# Design review of a minibinder against DNA polymerase III subunit chi

The target, subunit chi from a Xanthomonadales bacterium: MTAECQVDFYLLRNAALEVRQFACRLAAMAWERGHRVAMLVESEQAAEELDRLLWDFPPGRFIPHEAGPDGAAAPVWIASAASLKEGDVVINLSPQPVAEPSRFRRLLEIVPQVEAQRRASREKFRYYRDRGFRAEMHEISE

The starting 82-residue binder: NELEEVTELFKMIWRMAVRFAKALKRELADPELDPARRALYERLAEGTAEFRASLAEAYGEFRRRHLGDDEDAELYELLRRL

Structure prediction before any mutation:
């Protein structure tokens, strides 16, 4: 039996919902329920920005996190594609699909209310489905 | 309140522990680092890694006991399917 990764796309219906803030909410909830979390980013600059955000967001929460190749042991790890390892949950904040999704139990994609990004996300959705992964769409209003 | 006070304490300790680990990594990157210091810093790096893991686990247990205000109940339901 091959391990299956559940892929979930969160479609943000409210223009006030910011992708990185929503990703931090997902990371907090997943970690609080006992899951190891990787947050995949595309660049060192993106990692630095997300690292700063996680110190104060979601408000009133503290999420133990580390960025960089040495951070894999942290409950929430800000990772690059080159350093990404297996785990429980991956939250994809990069423009590319996650390679080898079976390394994770859950793969979370976030789609803002921007048409170009919605089109790119449909390409990602097809990418995962073409490779046999179960992918679902969820609309988020709040 | 107790949740806020404990959370701020853990946040402070975590920030300091990460900064310390990063400082040790910078020192260990020096190929001319004195061998006695290298041995010490490697021990400290291992110790702080174990400490960070224990800290995260302890706060995680504390936080899970205080999951009462579900502002994101819809998202919790979606994540429950793990």
């Amino acid at each position: 039996m091959t391990a299956e990764c559940q892929v979930d796309f969160y479609l943000l219906r409210n223009a006030a919902l910011e992708v990185r803030q929503f990703a931090c909410r997902l990371a907090a909830m997943a970690w609080e329920r006992g899951h190891r979390v990787a947050m995949l980013v595309e660049s060192e600059q993106a990692a630095e920005e997300l690292d700063r955000l996680l110190w104060d967001f979601p408000p009133g929460r503290f999420i133990p996190h580390e960025a960089g190749p040495d951070g894999a042991a942290a409950p929430v790890w800000i990772a690059s594609a080159a350093s990404l390892k297996e785990g429980d949950v991956v939250i994809n904040l990069s423009p590319q699909p996650v390679a080898e999704p079976s390394r994770f139990r859950r793969l979370l994609e976030i789609v803002p209310q921007v048409e170009a990004q919605r089109r790119a996300s449909r390409e990602k959705f097809r990418y995962y489905r073409d490779r046999g992964f179960r992918a679902e769409m969820h609309e988020i209003s709040e | 309140n107790e949740l806020e006070e404990v959370t701020e304490l853990f946040k402070m300790i975590w920030r300091m522990a990460v900064r310390f680990a990063k400082a040790l990594k910078r020192e260990l990157a020096d190929p001319e680092l004195d061998p006695a210091r290298r041995a010490l810093y490697e021990r400290l790096a291992e110790g702080t890694a174990e400490f960070r893991a224990s800290l995260a686990e302890a706060y995680g247990e504390f936080r899970r006991r205080h999951l009462g205000d579900d502002e994101d109940a819809e998202l919790y339901e979606l994540l429950r399917r793990l």

Binder helices 1 and 2 lay against a largely nonpolar target patch of W55, F62 and P64, flanked by acidic residues. Helix 3 reached a second surface around target F22, L26 and M29. All structures and changes in binding here were computed, and none was measured.

Each variant was built on and compared with the reference, the best design up to that point. Residues belong to the binder unless marked as the target's.

## 1. K11→E/A56→R/R81→P

K11 touched target W55 and F62 and paired with target D56, A56 sat against target P64 and P75, and R81 paired with target E136. This variant fell far short of the reference in predicted binding and could not be placed reliably. Charge repulsion, crowding or a proline-constrained backbone could each have contributed.

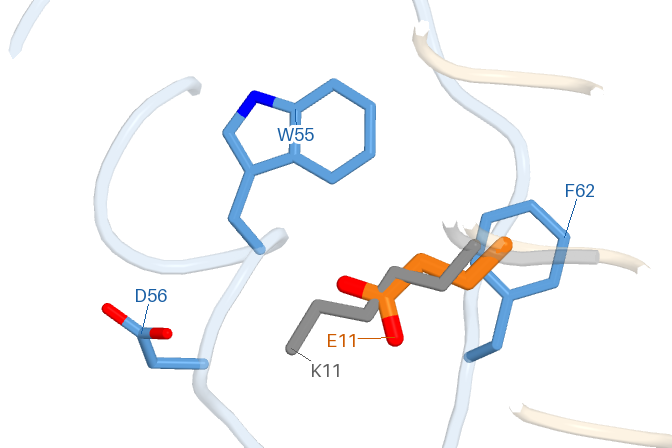
K11→E beside target W55, D56 and F62, with the old side chain gray, the new one orange and target residues blue. Each close-up shows one of several predicted models, with close polar atoms joined by dashes; a bond that most other predictions lack is treated as absent in the text.

## 2. K25→I/R64→Q/L82→A

K25 paired with target D70, R64 touched target E32, and L82 met target H35, V89 and R106. The modelled interaction kept about the reference's strength. I25 touched target D70 without a salt bridge, and Q64 and A82 made less contact, suggesting that the lost interactions mattered little.

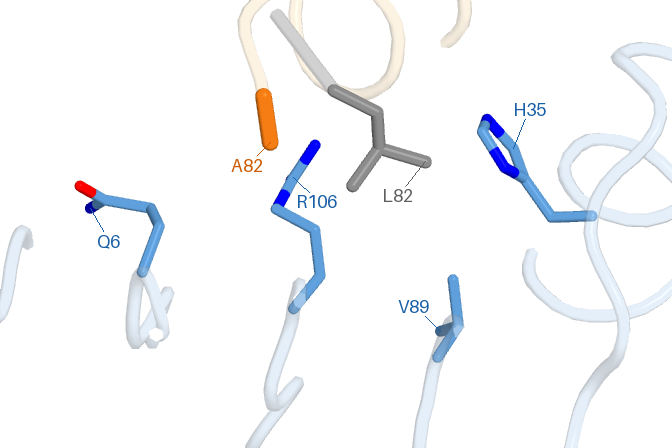
L82→A near target H35, V89 and R106.

## 3. E77→R

E77 had no lasting target contact. With arginine there, the binder was predicted to bind much as before. R77 found no partner either, which probably made the charge reversal harmless.

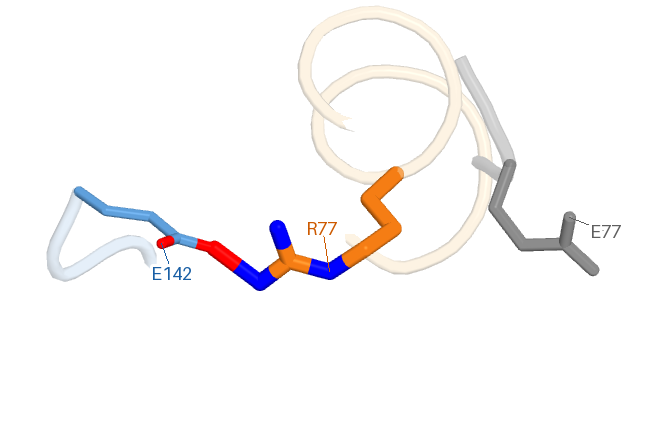
E77→R with target E142.

## 4. K22→N/R63→Q/Y76→F

K22 grazed target D51, R63 paired with target E32 near target R61, and Y76 rested on target M29 and R33. With these mutations in place, expected binding stayed about level. N22 lost contact, F76 kept the ring's packing, and Q63 hydrogen-bonded to the backbone of target F62, perhaps offsetting the lost salt bridge.

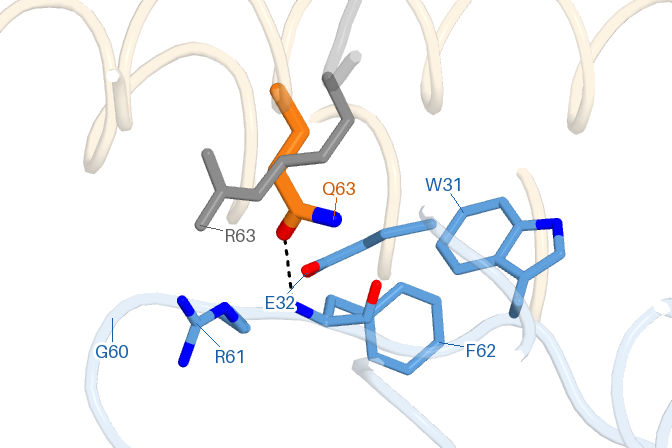
R63→Q among target E32, R61 and F62.

## 5. V18→K/G60→S/Y76→F

V18 brushed target H65 and E66, G60 brushed target W31, and Y76 lay on target M29 and R33. Predicted binding moved downward. K18 paired with target D51, S60 pressed on target W31 and F76 kept its contacts, but W14 lost its hydrogen bond to target H65. The previous variant had tolerated F76, making K18 or S60 the likelier cause.

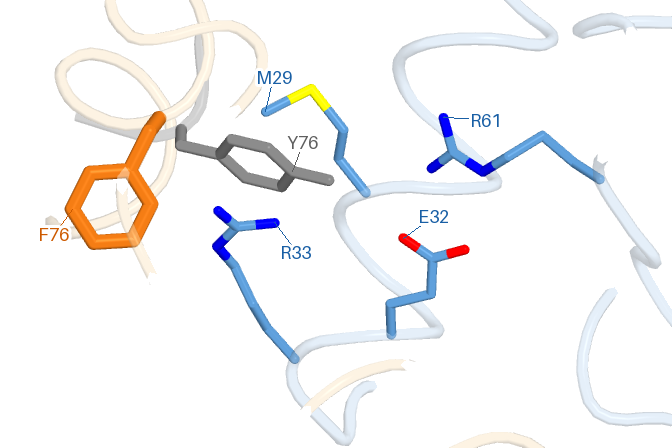
Y76→F beside target M29 and R33.

## 6. R52→H/R63→L/L75→F

R52 and R63 formed salt bridges with target E66 and E32, while L75 sat among target F22, L26 and M29. For computed binding, the combination was neutral. Both bridges disappeared, but L63 met target W31 and R61, and F75 also reached target R25. Added packing may have balanced the loss.

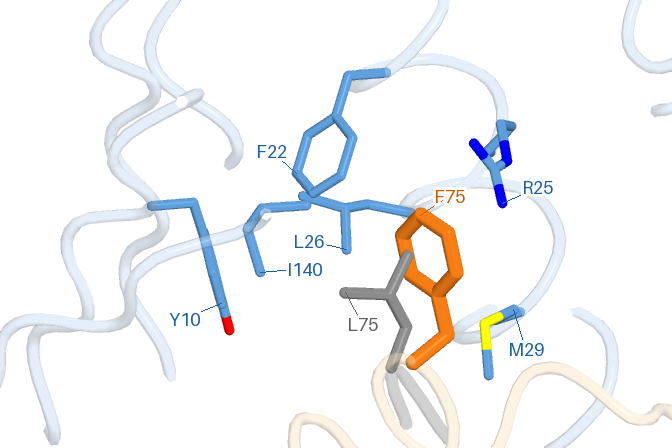
L75→F among target F22, R25, L26 and M29.

## 7. L82→R

L82 contacted target H35, V89 and R106. The binder carrying arginine roughly matched the reference in predicted binding. R82 traded that packing for a salt bridge with target E136, suggesting an adaptable chain end.

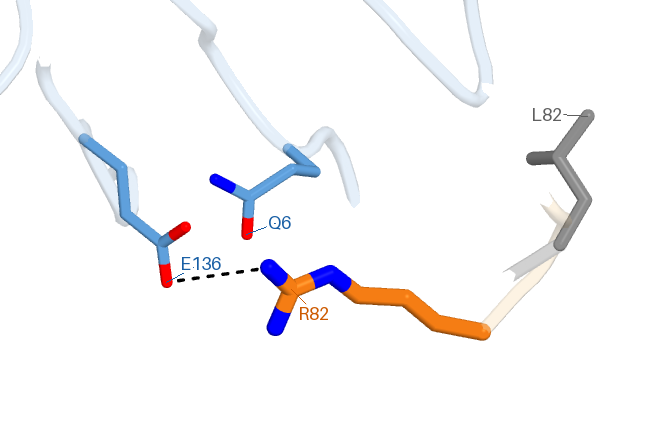
L82→R with target Q6 and E136, the old binder overlaid on the new pose.

## 8. T7→W/R64→M/Y76→Q

T7 skimmed target G60 and F62, R64 touched target E32, and Y76 covered target M29 and R33. The modelled interaction lost much of its strength, and no dependable arrangement emerged. Bulk at position 7 or loss of the ring at 76 was a plausible cause, though neither was tested alone.

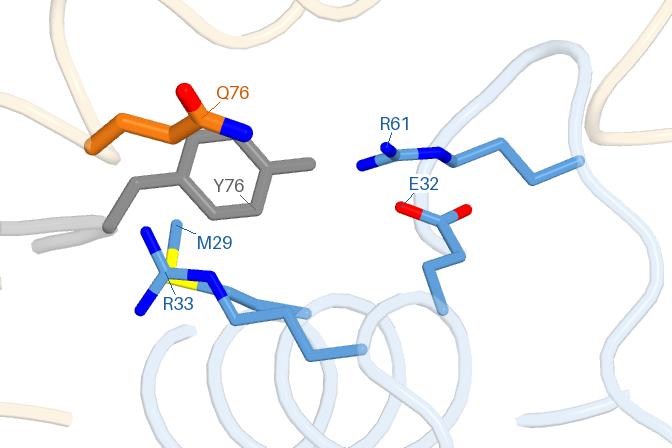
Y76→Q near target M29 and R33.

## 9. W14→Y/G60→A/L79→V

W14 spanned target W55, F62, P64, H65 and P75, hydrogen-bonding to that histidine's backbone. G60 grazed target W31, and L79 touched target M29. The binder was now predicted to bind far more readily, and this variant became the reference.

Y14 kept only target F62 and P64, and A60 remained marginal. V79 added a backbone hydrogen bond to target R106. K22 engaged target E66 and A67, while K11 lost its bridge to target D56. Smaller side chains at 14 and 79 may have let the helices settle better, but no single mutation could be credited.

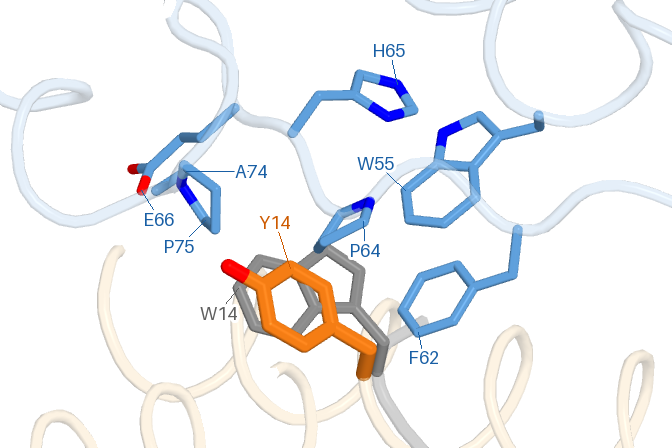
W14→Y against target W55, F62, P64, H65 and P75.

## 10. R52→E/L75→G/L82→D

R52 paired with target E66, L75 met target F22, R25 and M29, and L82 now touched target D8, Y10 and R106. Once mutated, the binder was expected to bind about as tightly. E52 faced a like charge, and G75 and D82 largely disengaged. The binder shifted, bringing K11 and Y14 against target W55, which possibly compensated.

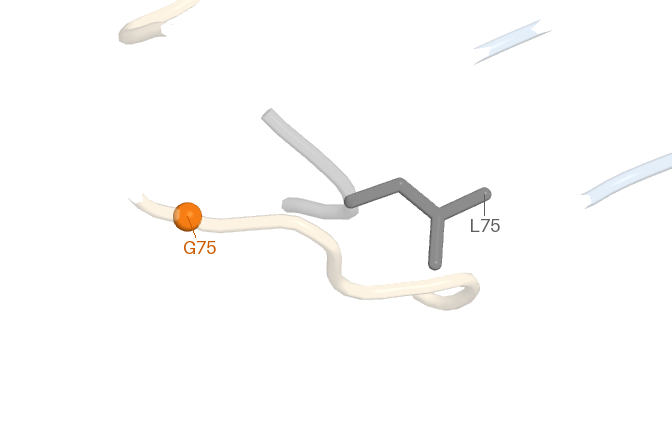
L75→G, with the old binder superimposed on the new pose.

## 11. E4→L

E4 had no stable partner on the target. Predicted binding showed no clear move either way. L4 reached target G60, apparently too peripheral a contact to matter.

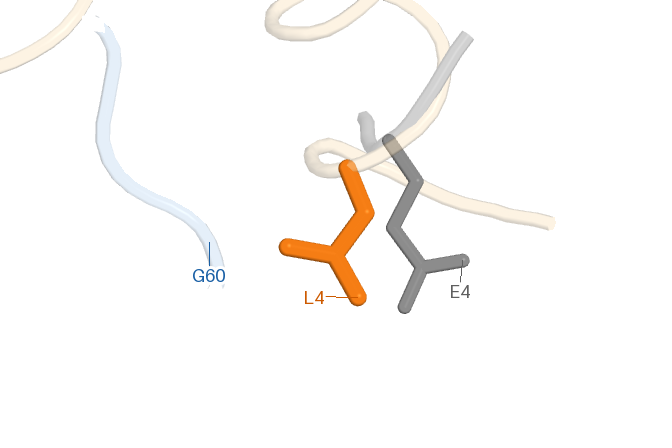
E4→L beside target G60.

## 12. E4→L/T48→A/L78→Q

E4 and T48 lacked steady contacts, while L78 lay against target Y10 and I140. For modelled binding, the set was beneficial, and it became the reference.

L4 only grazed target G60, A48 stayed clear, and Q78 kept target I140. K11 and Y14 gained hydrogen bonds to target R61 and E66, respectively, as K22 disengaged. Since E4→L alone had been neutral, the gain probably involved one or both of the other mutations.

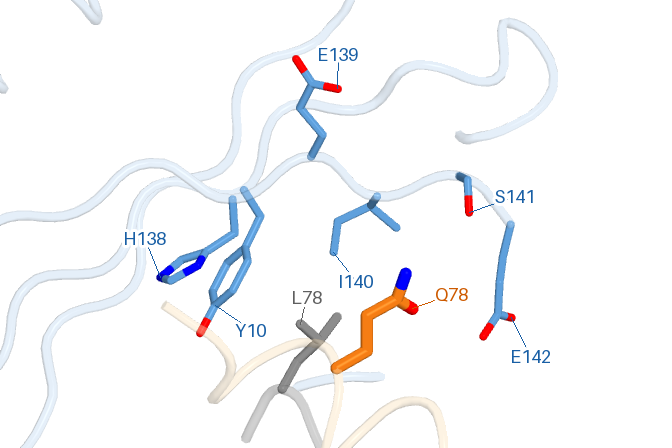
L78→Q near target Y10, H138 and I140.

## 13. Y14→L/A56→L/R81→F

Y14 touched target W55, F62 and P64 and hydrogen-bonded to target E66. A56 met target P64, and R81 brushed target E136 and H138. This variant greatly underperformed the reference in predicted binding.

L14 retained only target F62, L56 stayed on target P64, and F81 found target M29, A30 and L108. Losing the aromatic ring or enlarging position 56 may have outweighed that new packing.

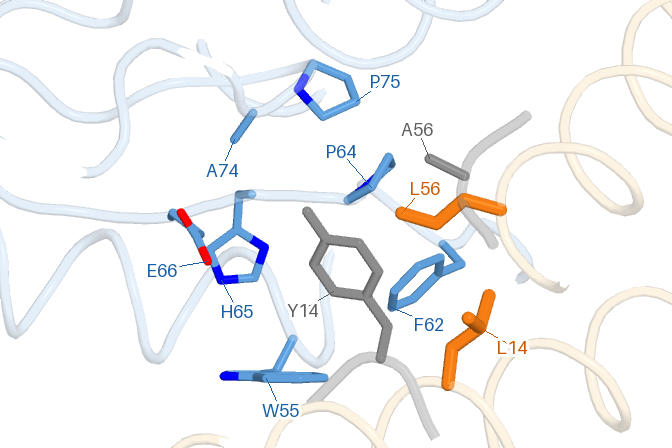
Y14→L/A56→L around target W55, F62 and P64.

## 14. Y59→D/R81→K/L82→D

Y59 rested on target W31 and F62, R81 skimmed target E136 and H138, and L82 had no steady contact. The computed interaction weakened sharply. D59 kept only target F62, K81 and D82 held nothing, and the binder shifted, shedding helix 3 contacts. Putting a carboxylate against an aromatic surface was the likeliest cause.

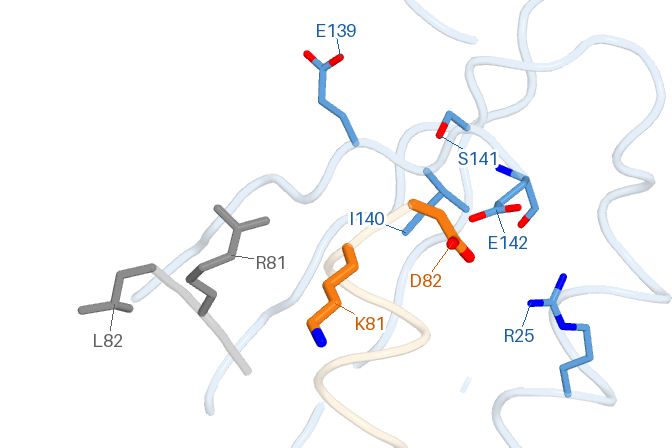
R81→K/L82→D with target R25, E139 and I140, the old binder overlaid on the new pose.

## 15. K11→Y/D69→K/V79→K

K11 touched target W55 and F62 and hydrogen-bonded to the target backbone at W55 and R61. D69 had no steady partner, and V79 sat against target Y10 and L26. The mutated binder was predicted to bind less readily.

The pose moved, Y11 lost the bond to target R61, K69 stayed free, and K79 gave up valine's contacts. A long, charged side chain probably suited that nonpolar spot poorly.

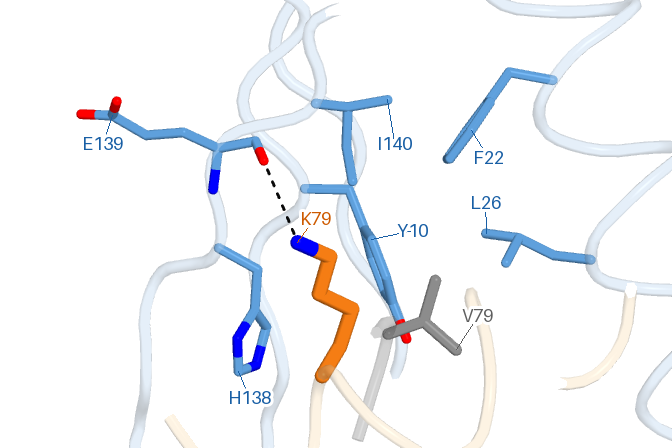
V79→K with target Y10, L26, H138 and I140.

## 16. D72→E

D72 bridged target R25 and R61 and touched target M29, close to target E32. With glutamate in place, expected binding was essentially unchanged. E72 kept both salt bridges, suggesting that charge mattered more than length.

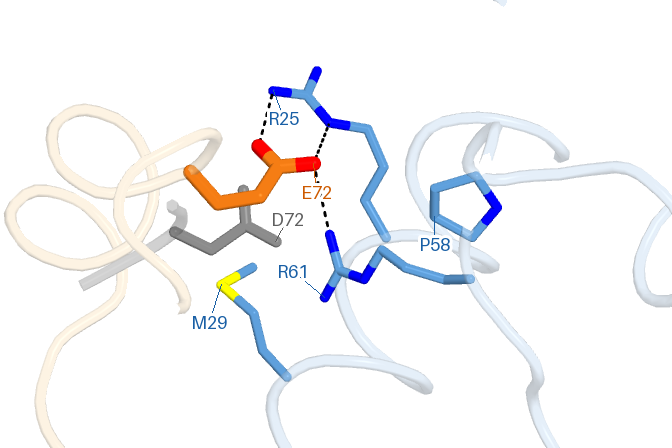
D72→E with target R25, M29 and R61.

## 17. K25→R

K25 lay against target D70 in a salt bridge. Predicted binding moved upward, and this variant became the reference. Binder R25 paired with target E66 and hydrogen-bonded to the backbone of target D70. K22 re-engaged, although K11 and Y14 lost some contacts. Arginine's broad guanidinium group probably helped by serving both target residues at once.

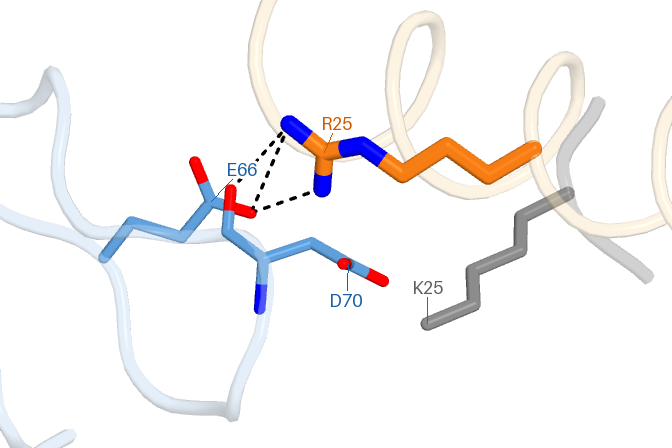
K25→R beside target E66 and D70.

## 18. K22→A/E57→A/Y76→F

K22 touched target E66 and hydrogen-bonded to the backbone of target A67. E57 had no steady contact, and Y76 rested on target M29 and R33. For predicted binding, the mutations were detrimental.

Neither alanine engaged the target, F76 kept its packing, and binder R25 lost its bridge to target E66. K22, replaceable when barely engaged in variant 4, may by now have supported that bridge.

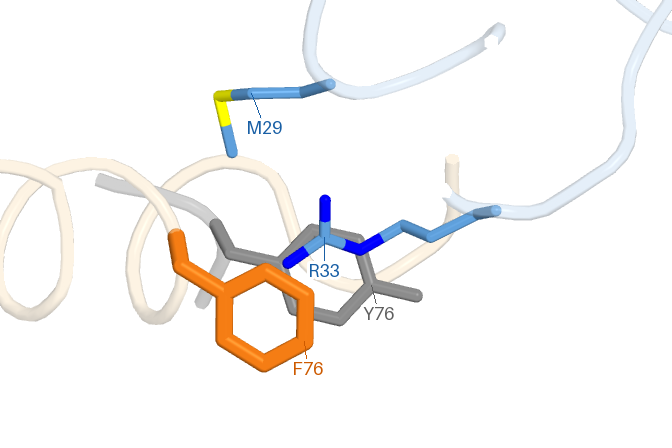
Y76→F against target M29 and R33.

## What the predictions favored

The best design was variant 17, predicted to bind far better than the start. It carried E4→L/W14→Y/K25→R/T48→A/G60→A/L78→Q/V79, the last arising from L79→V.

Its sequence: NELLEVTELFKMIYRMAVRFAKALRRELADPELDPARRALYERLAEGAAEFRASLAEAYAEFRRRHLGDDEDAELYEQVRRL

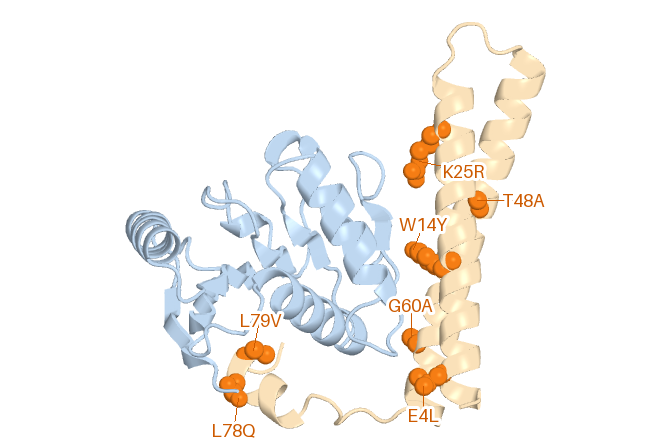
The final complex, with the target pale blue, the binder pale orange and side chains changed from the start as orange spheres.

The predictions favored aromatic Y14 and Y59 against target W31, F62 and P64, with a small A56 alongside and K11 reaching the backbone of target W55. On helix 3, they favored a ring at 76 over target M29 and a compact, nonpolar V79 by target Y10 and L26. These preferences were inferred from combined mutations.

Around that core, they favored K22 and R25 facing target E66 and D70, with K25→R the only gain isolated to one mutation. Either acidic residue at 72 suited target R25 and R61, and positions 52, 63, 75, 77 and 82 tolerated change. The predictions disfavored variants that enlarged 56, replaced K11, removed the ring at 14 or 76, or put a charge at 59 or 79.